Q: A tryptophan sits on a helix at this site, near two strands of the target, an amidase domain-containing protein from an Acidobacteriota bacterium.

The target sequence is MKHLKIGYFEEHASAPVTAETRDAVRAAASALQGRGMSVEPFDCTWLSEAGDHWWTLFVRLGGELLQKEFKERESEKSSILIFSTRPPSKEELLAAWFQRDVLRLKLEKQMEEFPILLCPVCSVPAFHHGEREWQIGSRRVSYMRAMSYTQWFNLLGNPALVVPVGQSPEGLPIGVQLVGRANEEERLLKVGRELQAAIGSPRLAPMMAMGDLTAAG

The 71-residue minibinder starts as GVRISAFADYYGDPPYILVTIERDGKIILAIIDVEVEPGAEKTKRQKVRDVDLTFEVERDDRDVDVRVRRN

Predicted starting complex, target first:
Amino acid sequence: MKHLKIGYFEEHASAPVTAETRDAVRAAASALQGRGMSVEPFDCTWLSEAGDHWWTLFVRLGGELLQKEFKERESEKSSILIFSTRPPSKEELLAAWFQRDVLRLKLEKQMEEFPILLCPVCSVPAFHHGEREWQIGSRRVSYMRAMSYTQWFNLLGNPALVVPVGQSPEGLPIGVQLVGRANEEERLLKVGRELQAAIGSPRLAPMMAMGDLTAAG
Amino acid sequence: GVRISAFADYYGDPPYILVTIERDGKIILAIIDVEVEPGAEKTKRQKVRDVDLTFEVERDDRDVDVRVRRN
């Protein structure tokens, strides 16, 4: 655990975060450093490309499949239904699948140096039922955009944890995301416990291998 | 009741319109593709399930403004 390198970023330009969210990520970084880990900047700039392919594969294709299967009543069990007017072509699907594998390799190479990543989980603190849009500085951020940070790693297939580390001024929980290498879930859990112990949070809730379609909040 | 909101979002070019329709505790997130050239405007009618909507989209250089109304 000591001398473990943590790759770190507070924000991606495509998905701005609230000040309290940014402060929570900074506090988590300081807490991990206080536990003897090396927390260093991580080049996250390319991650928006993962978002584009996540959008194609989960939203555009998923929305088309839900439209076809709407009569199957599976959508009535969910509180959210996705509808899309531009399904992907076969060529777009093949390209998205290929690019996903390219991006997976890119992440794997970066994580040889940084076996654990620390970043936001969401653009905003936990939010009330019904909130689907926020003003962050001068920018309006949609529900889907606010969830970018989990979408990227869902596409790329990495294990991830959400660790509560703070509260908004309104008392809403603020979590951060820890991301591990494929098949290294035990190390990820250990780092999560170290972070939780350092900040005095209650129990760490594991949320690994789950798609982000239900992960809001 | 029924609550409807729309927002232009940039997962590509041209931007998508992300629409939230909330009814009876259910949420439909609709992605409406509207092709509008810079400096132009466009009106698009789209039925989402049983909700019939009209979108008015205005595009300046970089900025896209969208209004939605139920027909």

How are its mutants judged?

A: Every structure and every effect on binding here is computed, not measured. Each mutant is compared with the parent sequence, the best binder so far.

Q: What does F7E/I27R do?

A: Predicted binding is much stronger, and this becomes the parent sequence. The starting binder has no reliable placement. Now R27 pairs its backbone with target S78 and I80 and hydrogen-bonds to H129, while E7 rests against target R132 and S142. Either mutation could be responsible.

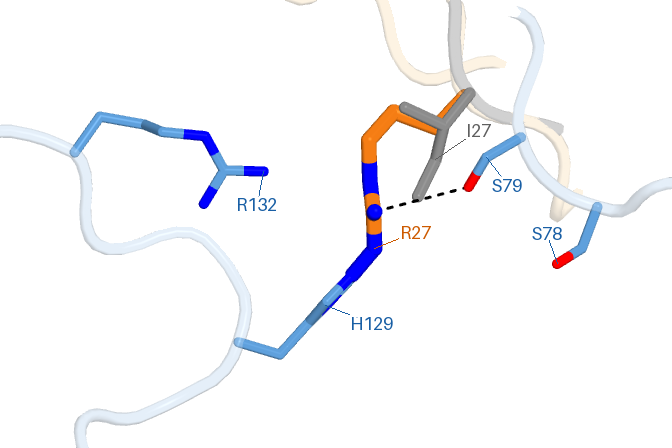
I27R near target S78, H129 and R132, with the old binder overlaid on the new pose; old side chains are gray, new ones orange and target residues blue. The close-ups each come from a single predicted structure, whose polar contacts are dashed; the description keeps to bonds found in a majority of the models.

Q: And Y16F/Q46R?

A: Predicted binding is much weaker. The contacts don't explain it: F16 still lies against target W55 and M144, and R46 keeps the hydrogen bond to target S84.

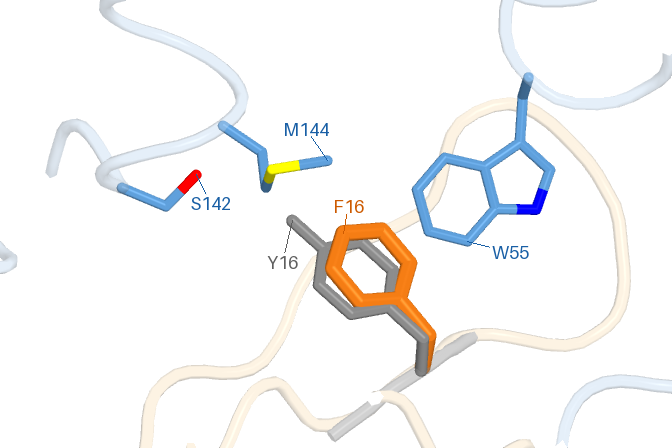
Y16F beside target W55, S142 and M144.

Q: What about Y10P/G12P/R27T/D33E?

A: The prediction is weaker binding. T27 keeps the backbone pairing but loses target H129. Proline lacks an amide hydrogen, which may be why P10 loses the backbone bond to target R145. New contacts, P12 with target W55 and E33's salt bridge to target R86, don't compensate.

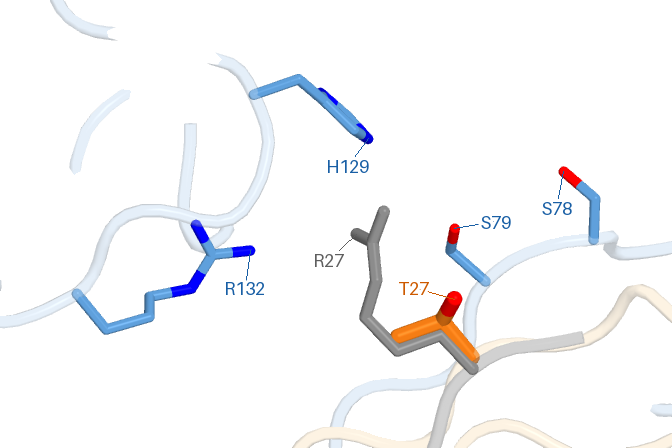
R27T near target S78, S79, H129 and R132.

Q: How does Y11D/R27Y/D65W fare?

A: Binding is predicted to be much weaker, with no dependable pose. The mutant removes Y11's ring from target G51, W55 and M144, R27's bond to target H129, and D65's salt bridge to target R140. Any of these could matter.

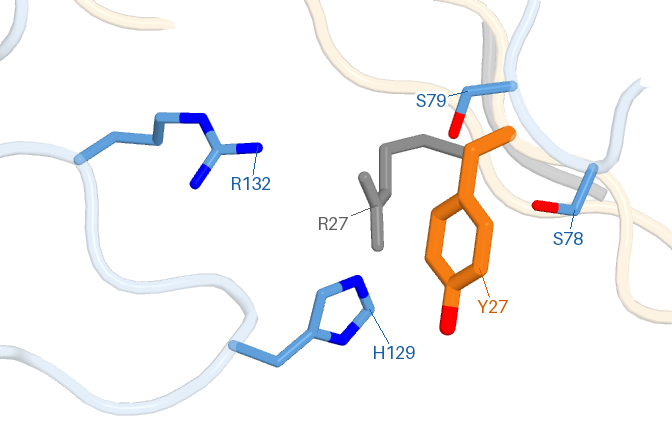
R27Y overlaid on the parent's pose, near target S78, H129 and R132.

Q: D9L/L18F/R62Y/V64I?

A: Predicted binding is far weaker, and the binder's placement is uncertain. Leucine cannot reproduce D9's hydrogen bond to target S142 or its salt bridge to R145. That is a plausible cause, though L18F also enlarges a side chain touching target Y143.

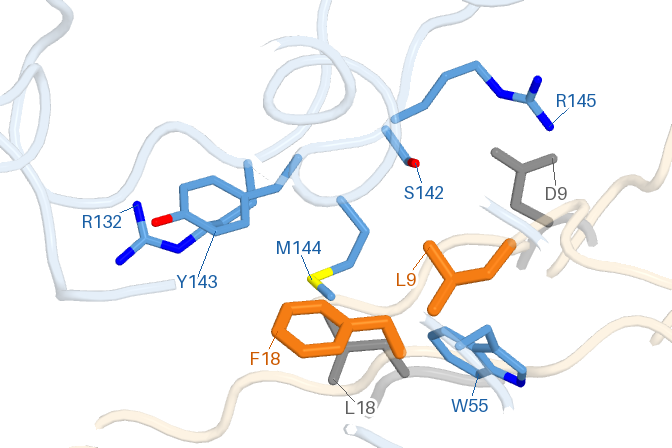
D9L and L18F near target S142, Y143 and R145.

Q: What happens with Y11K/Y16F/R49M/V64A?

A: Much weaker binding is predicted, without a trustworthy pose. Lysine brings charge where Y11 offered a ring to target W55 and a hydrogen bond to Q151. Neutral M49 also cannot keep R49's salt bridge to target E74.

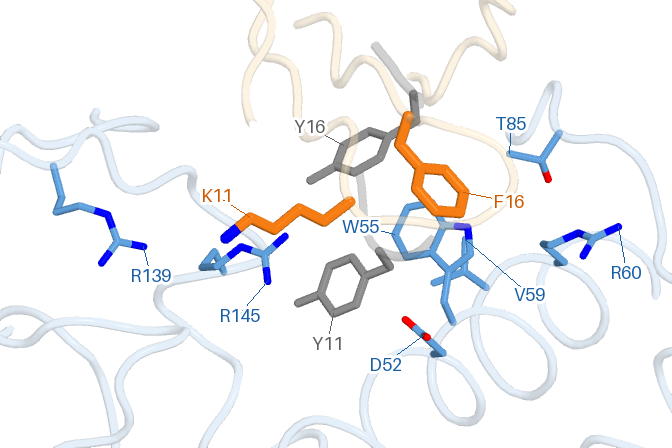
Y11K and Y16F overlaid on the parent's pose, with target D52, W55 and R145.

Q: And Y10W/G25L/V48I?

A: Predicted binding weakens. The larger side chains add little: W10 keeps only the backbone bond to target R145, while L25 and I48 still just graze target S78 and I82. Elsewhere, binder V64 loses its backbone bond to target R140.

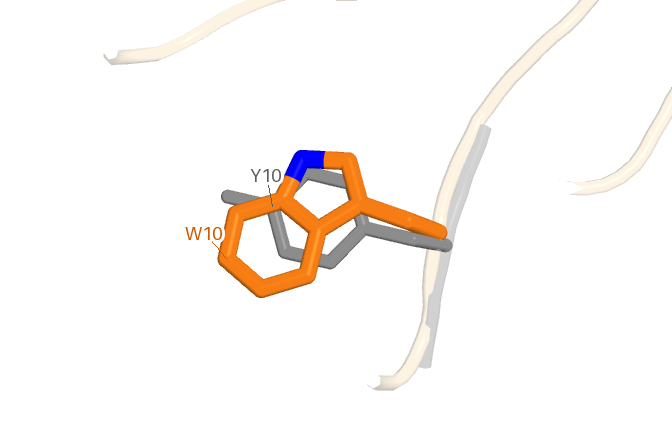
Y10W, with no target residue close enough to draw.

Q: What does Y16H/K26R do?

A: It gives weaker predicted binding. The smaller, more polar H16 keeps target W55 but loses M144, and R26 bonds to the backbone of target S75 instead of K77. The whole pose shifts, making the cause hard to place.

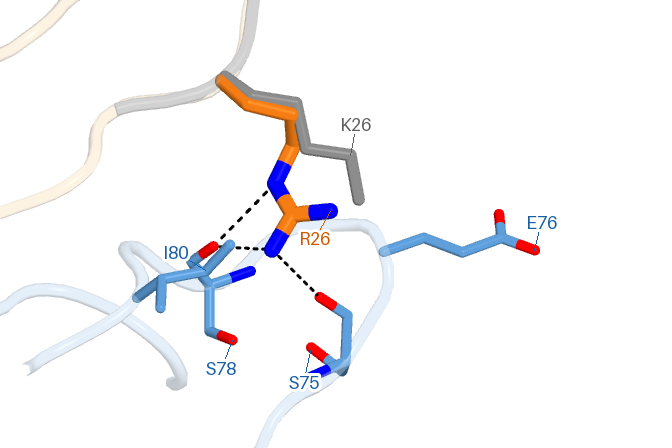
K26R near target S75, E76 and S78, with the old binder overlaid on the new pose.

Q: How about G12A/D13N/P14N?

A: Predicted binding is stronger, making this the parent sequence. A12 nestles against target G51 and D52, where glycine made scant contact. Positions 13 and 14 had no lasting contacts; now both asparagines hydrogen-bond to target D52, and N14 touches W55. Removing a negative charge near that aspartate may also help.

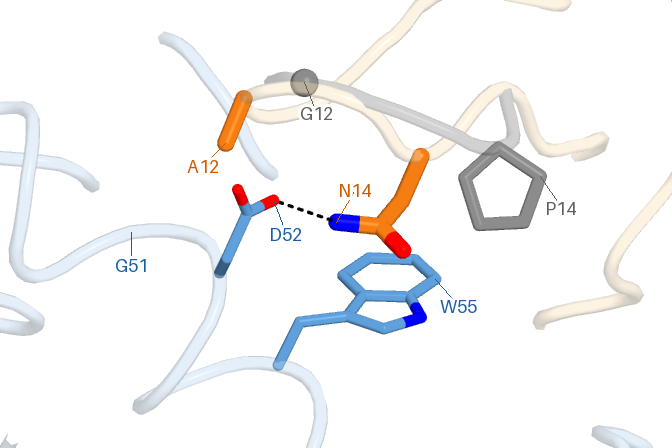
G12A and P14N by target G51, D52 and W55, with the old binder overlaid on the new pose.

Q: And Y16F/R49K?

A: Predicted binding is about the same, so the parent sequence stays. F16 loses a hydrogen bond to target S142 but still covers W55 and M144, suggesting the hydroxyl is dispensable here. K49 preserves the salt bridge to target E74.

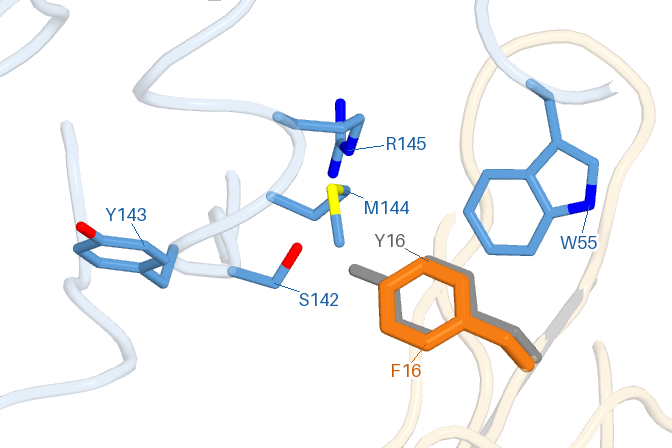
Y16F near target W55, S142 and M144.

Q: What about Y11M/I28T/R49K?

A: Binding is predicted to weaken. M11 keeps some of the tyrosine's packing but loses target G51, S148 and Q151, including the hydrogen bond. T28 still touches target I80 and I82, though its polar hydroxyl probably suits them less. K49 retains its salt bridge.

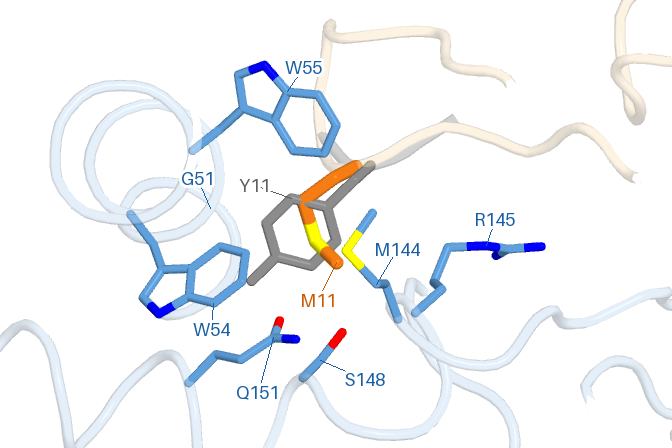
Y11M among target G51, W54, W55, S148 and Q151.

Q: E7Q/Y16F/L29I/V48I?

A: Stronger binding is predicted, and the parent sequence takes all four mutations. I29 keeps its backbone pairing with target I80 and I82 but packs against L81 instead of R132, plausibly a better hydrophobic match. Q7, F16 and I48 change their contacts little, apart from F16's lost bond to target S142. No mutation can be credited alone.

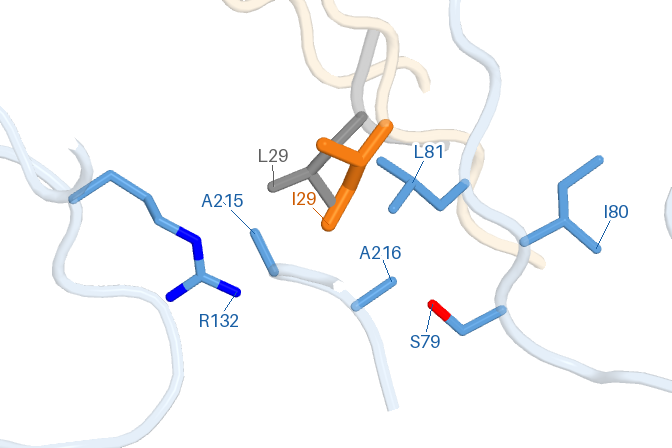
L29I near target I80, L81 and R132.

Q: How does N13F/I32V/R49G/D63G fare?

A: Predicted binding is far weaker. F13 gives up the hydrogen bonds to target D52, G49 the salt bridge to target E74, and G63 the contact with target R140. Three separate parts of the interface lose their grip together.

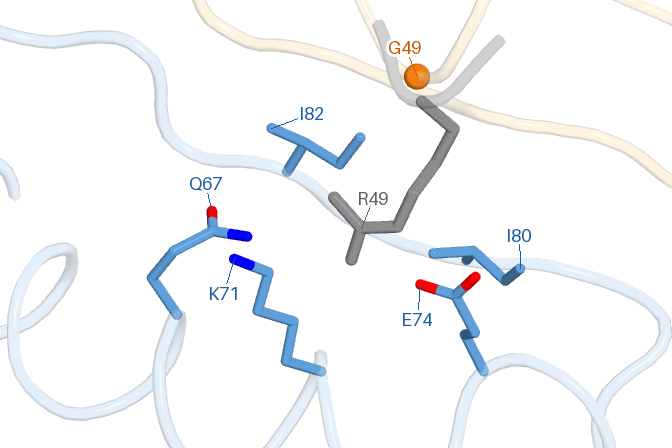
R49G near target E74, I80 and I82.

Q: And D9S/N14Q/R27K?

A: These similar-looking swaps give much weaker predicted binding. S9 still bonds to target S142 but has no charge for R145. Q14 leaves target D52 and W55, and K27 loses target H129. Length and bonding geometry seem to matter alongside polarity.

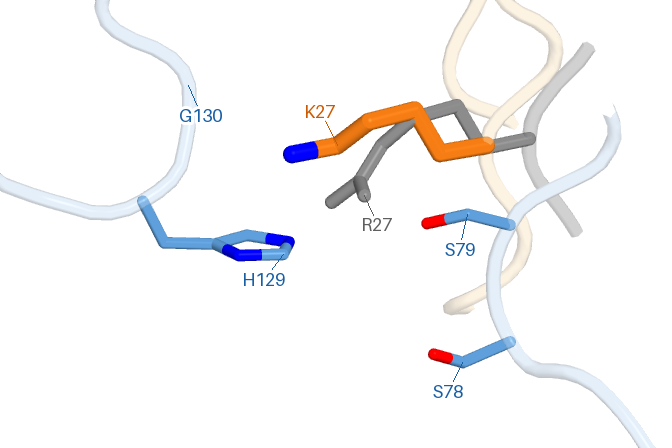
R27K near target S78, S79 and H129.

Q: What does D9E/A12G/E35Q do?

A: Predicted binding becomes much weaker. E9 preserves the aspartate's contacts, so the visible losses lie elsewhere: G12 gives up the packing against target G51 and D52, and neutral Q35 loses the salt bridge to target R86.

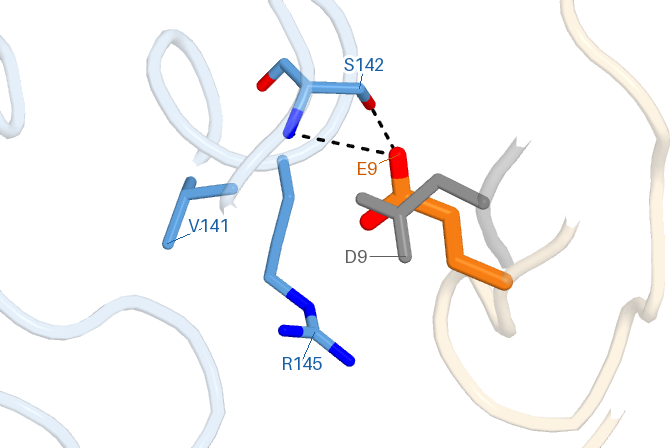
D9E beside target V141, S142 and R145.

Q: Y11W/N14T/A30S/D63S?

A: The prediction is much weaker binding. W11 touches the same target residues as tyrosine but trades the hydrogen bond to Q151 for one to G51's backbone. T14 loses target D52 and S63 loses target R140, while S30's new bond to the backbone of target I82 doesn't rescue the mutant.

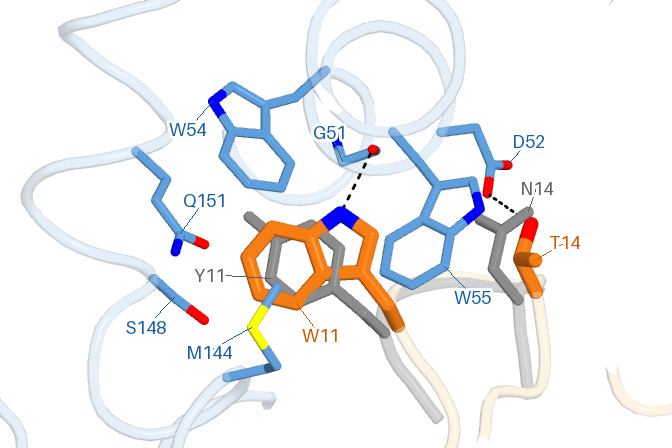
Y11W and N14T near target D52, W55 and Q151.

Q: What about Q7N/D9P/K26D/R27Y?

A: Predicted binding is far weaker, and no convincing pose emerges. P9 removes the charge paired with target R145 and may distort the binder's strand. D26 reverses a charge that bonded to the backbone of target S75 and K77, and Y27 replaces the arginine that reached target H129.

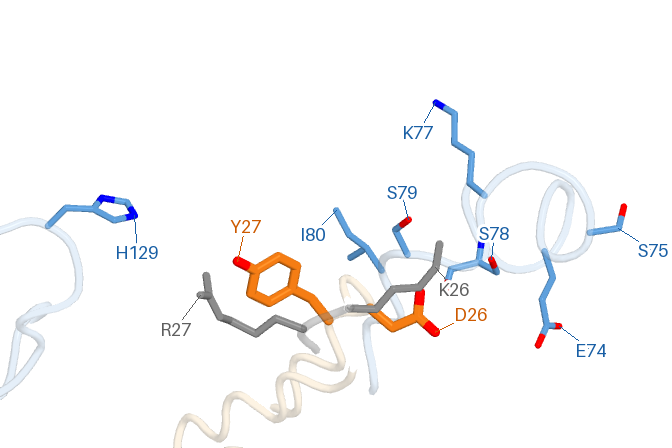
R27Y and K26D near target S75, K77 and H129.

Q: And Y10W/A30F?

A: Binding is predicted to be weaker. W10 keeps its backbone bond to target R145 but loses the packing there. F30 gains contact with target I82, yet binder D33 loses its backbone pairing with target S84, perhaps because the added bulk disturbs the strand.

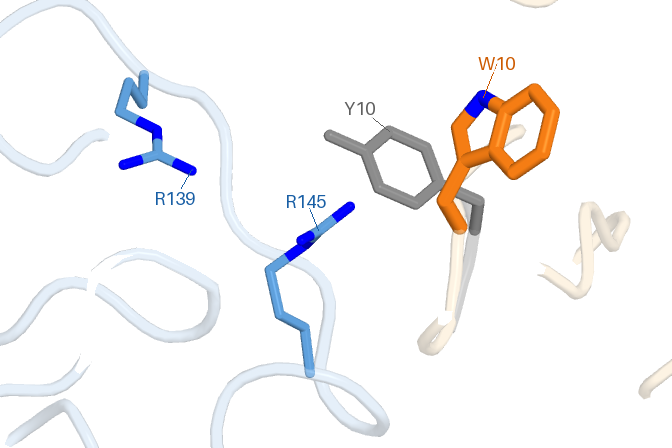
Y10W near target R139 and R145.

Q: Which design is best overall?

A: The one carrying F7Q/G12A/D13N/P14N/Y16F/I27R/L29I/V48I. Its predicted binding is much stronger than the start's, with a confidently modelled interface.

Its sequence is GVRISAQADYYANNPFILVTIERDGKRIIAIIDVEVEPGAEKTKRQKIRDVDLTFEVERDDRDVDVRVRRN

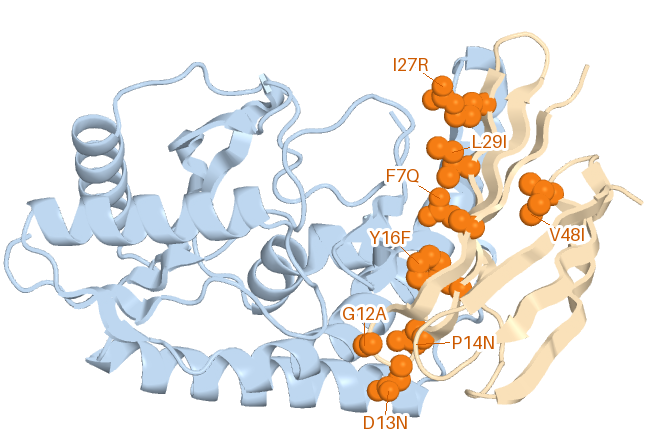
The final complex, with the target pale blue, the binder pale orange and side chains that differ from the start as orange spheres.

Q: What does this target want from a binder?

A: The predictions favor a strand, binder positions 27 to 33, pairing backbone to backbone with target S78 to S84. It carries arginine at 27 for target H129 and isoleucines at 28, 29 and 31 for the hydrophobic surface.

Around target W55, they favor tyrosine at 11, which also bonds to Q151, and phenylalanine or tyrosine at 16. Alanine at 12 and asparagines at 13 and 14 suit target D52. Acidic side chains at 9, 33, 35 and 65 meet target R145, R86 and R140, while a positive one at 49 meets target E74.

Mutations come in groups, so individual effects remain inferences. Still, the predictions disfavor replacing binder Y11 or R27, removing those paired charges, losing the bonds to target D52, and putting proline or extra bulk at positions 9 and 10.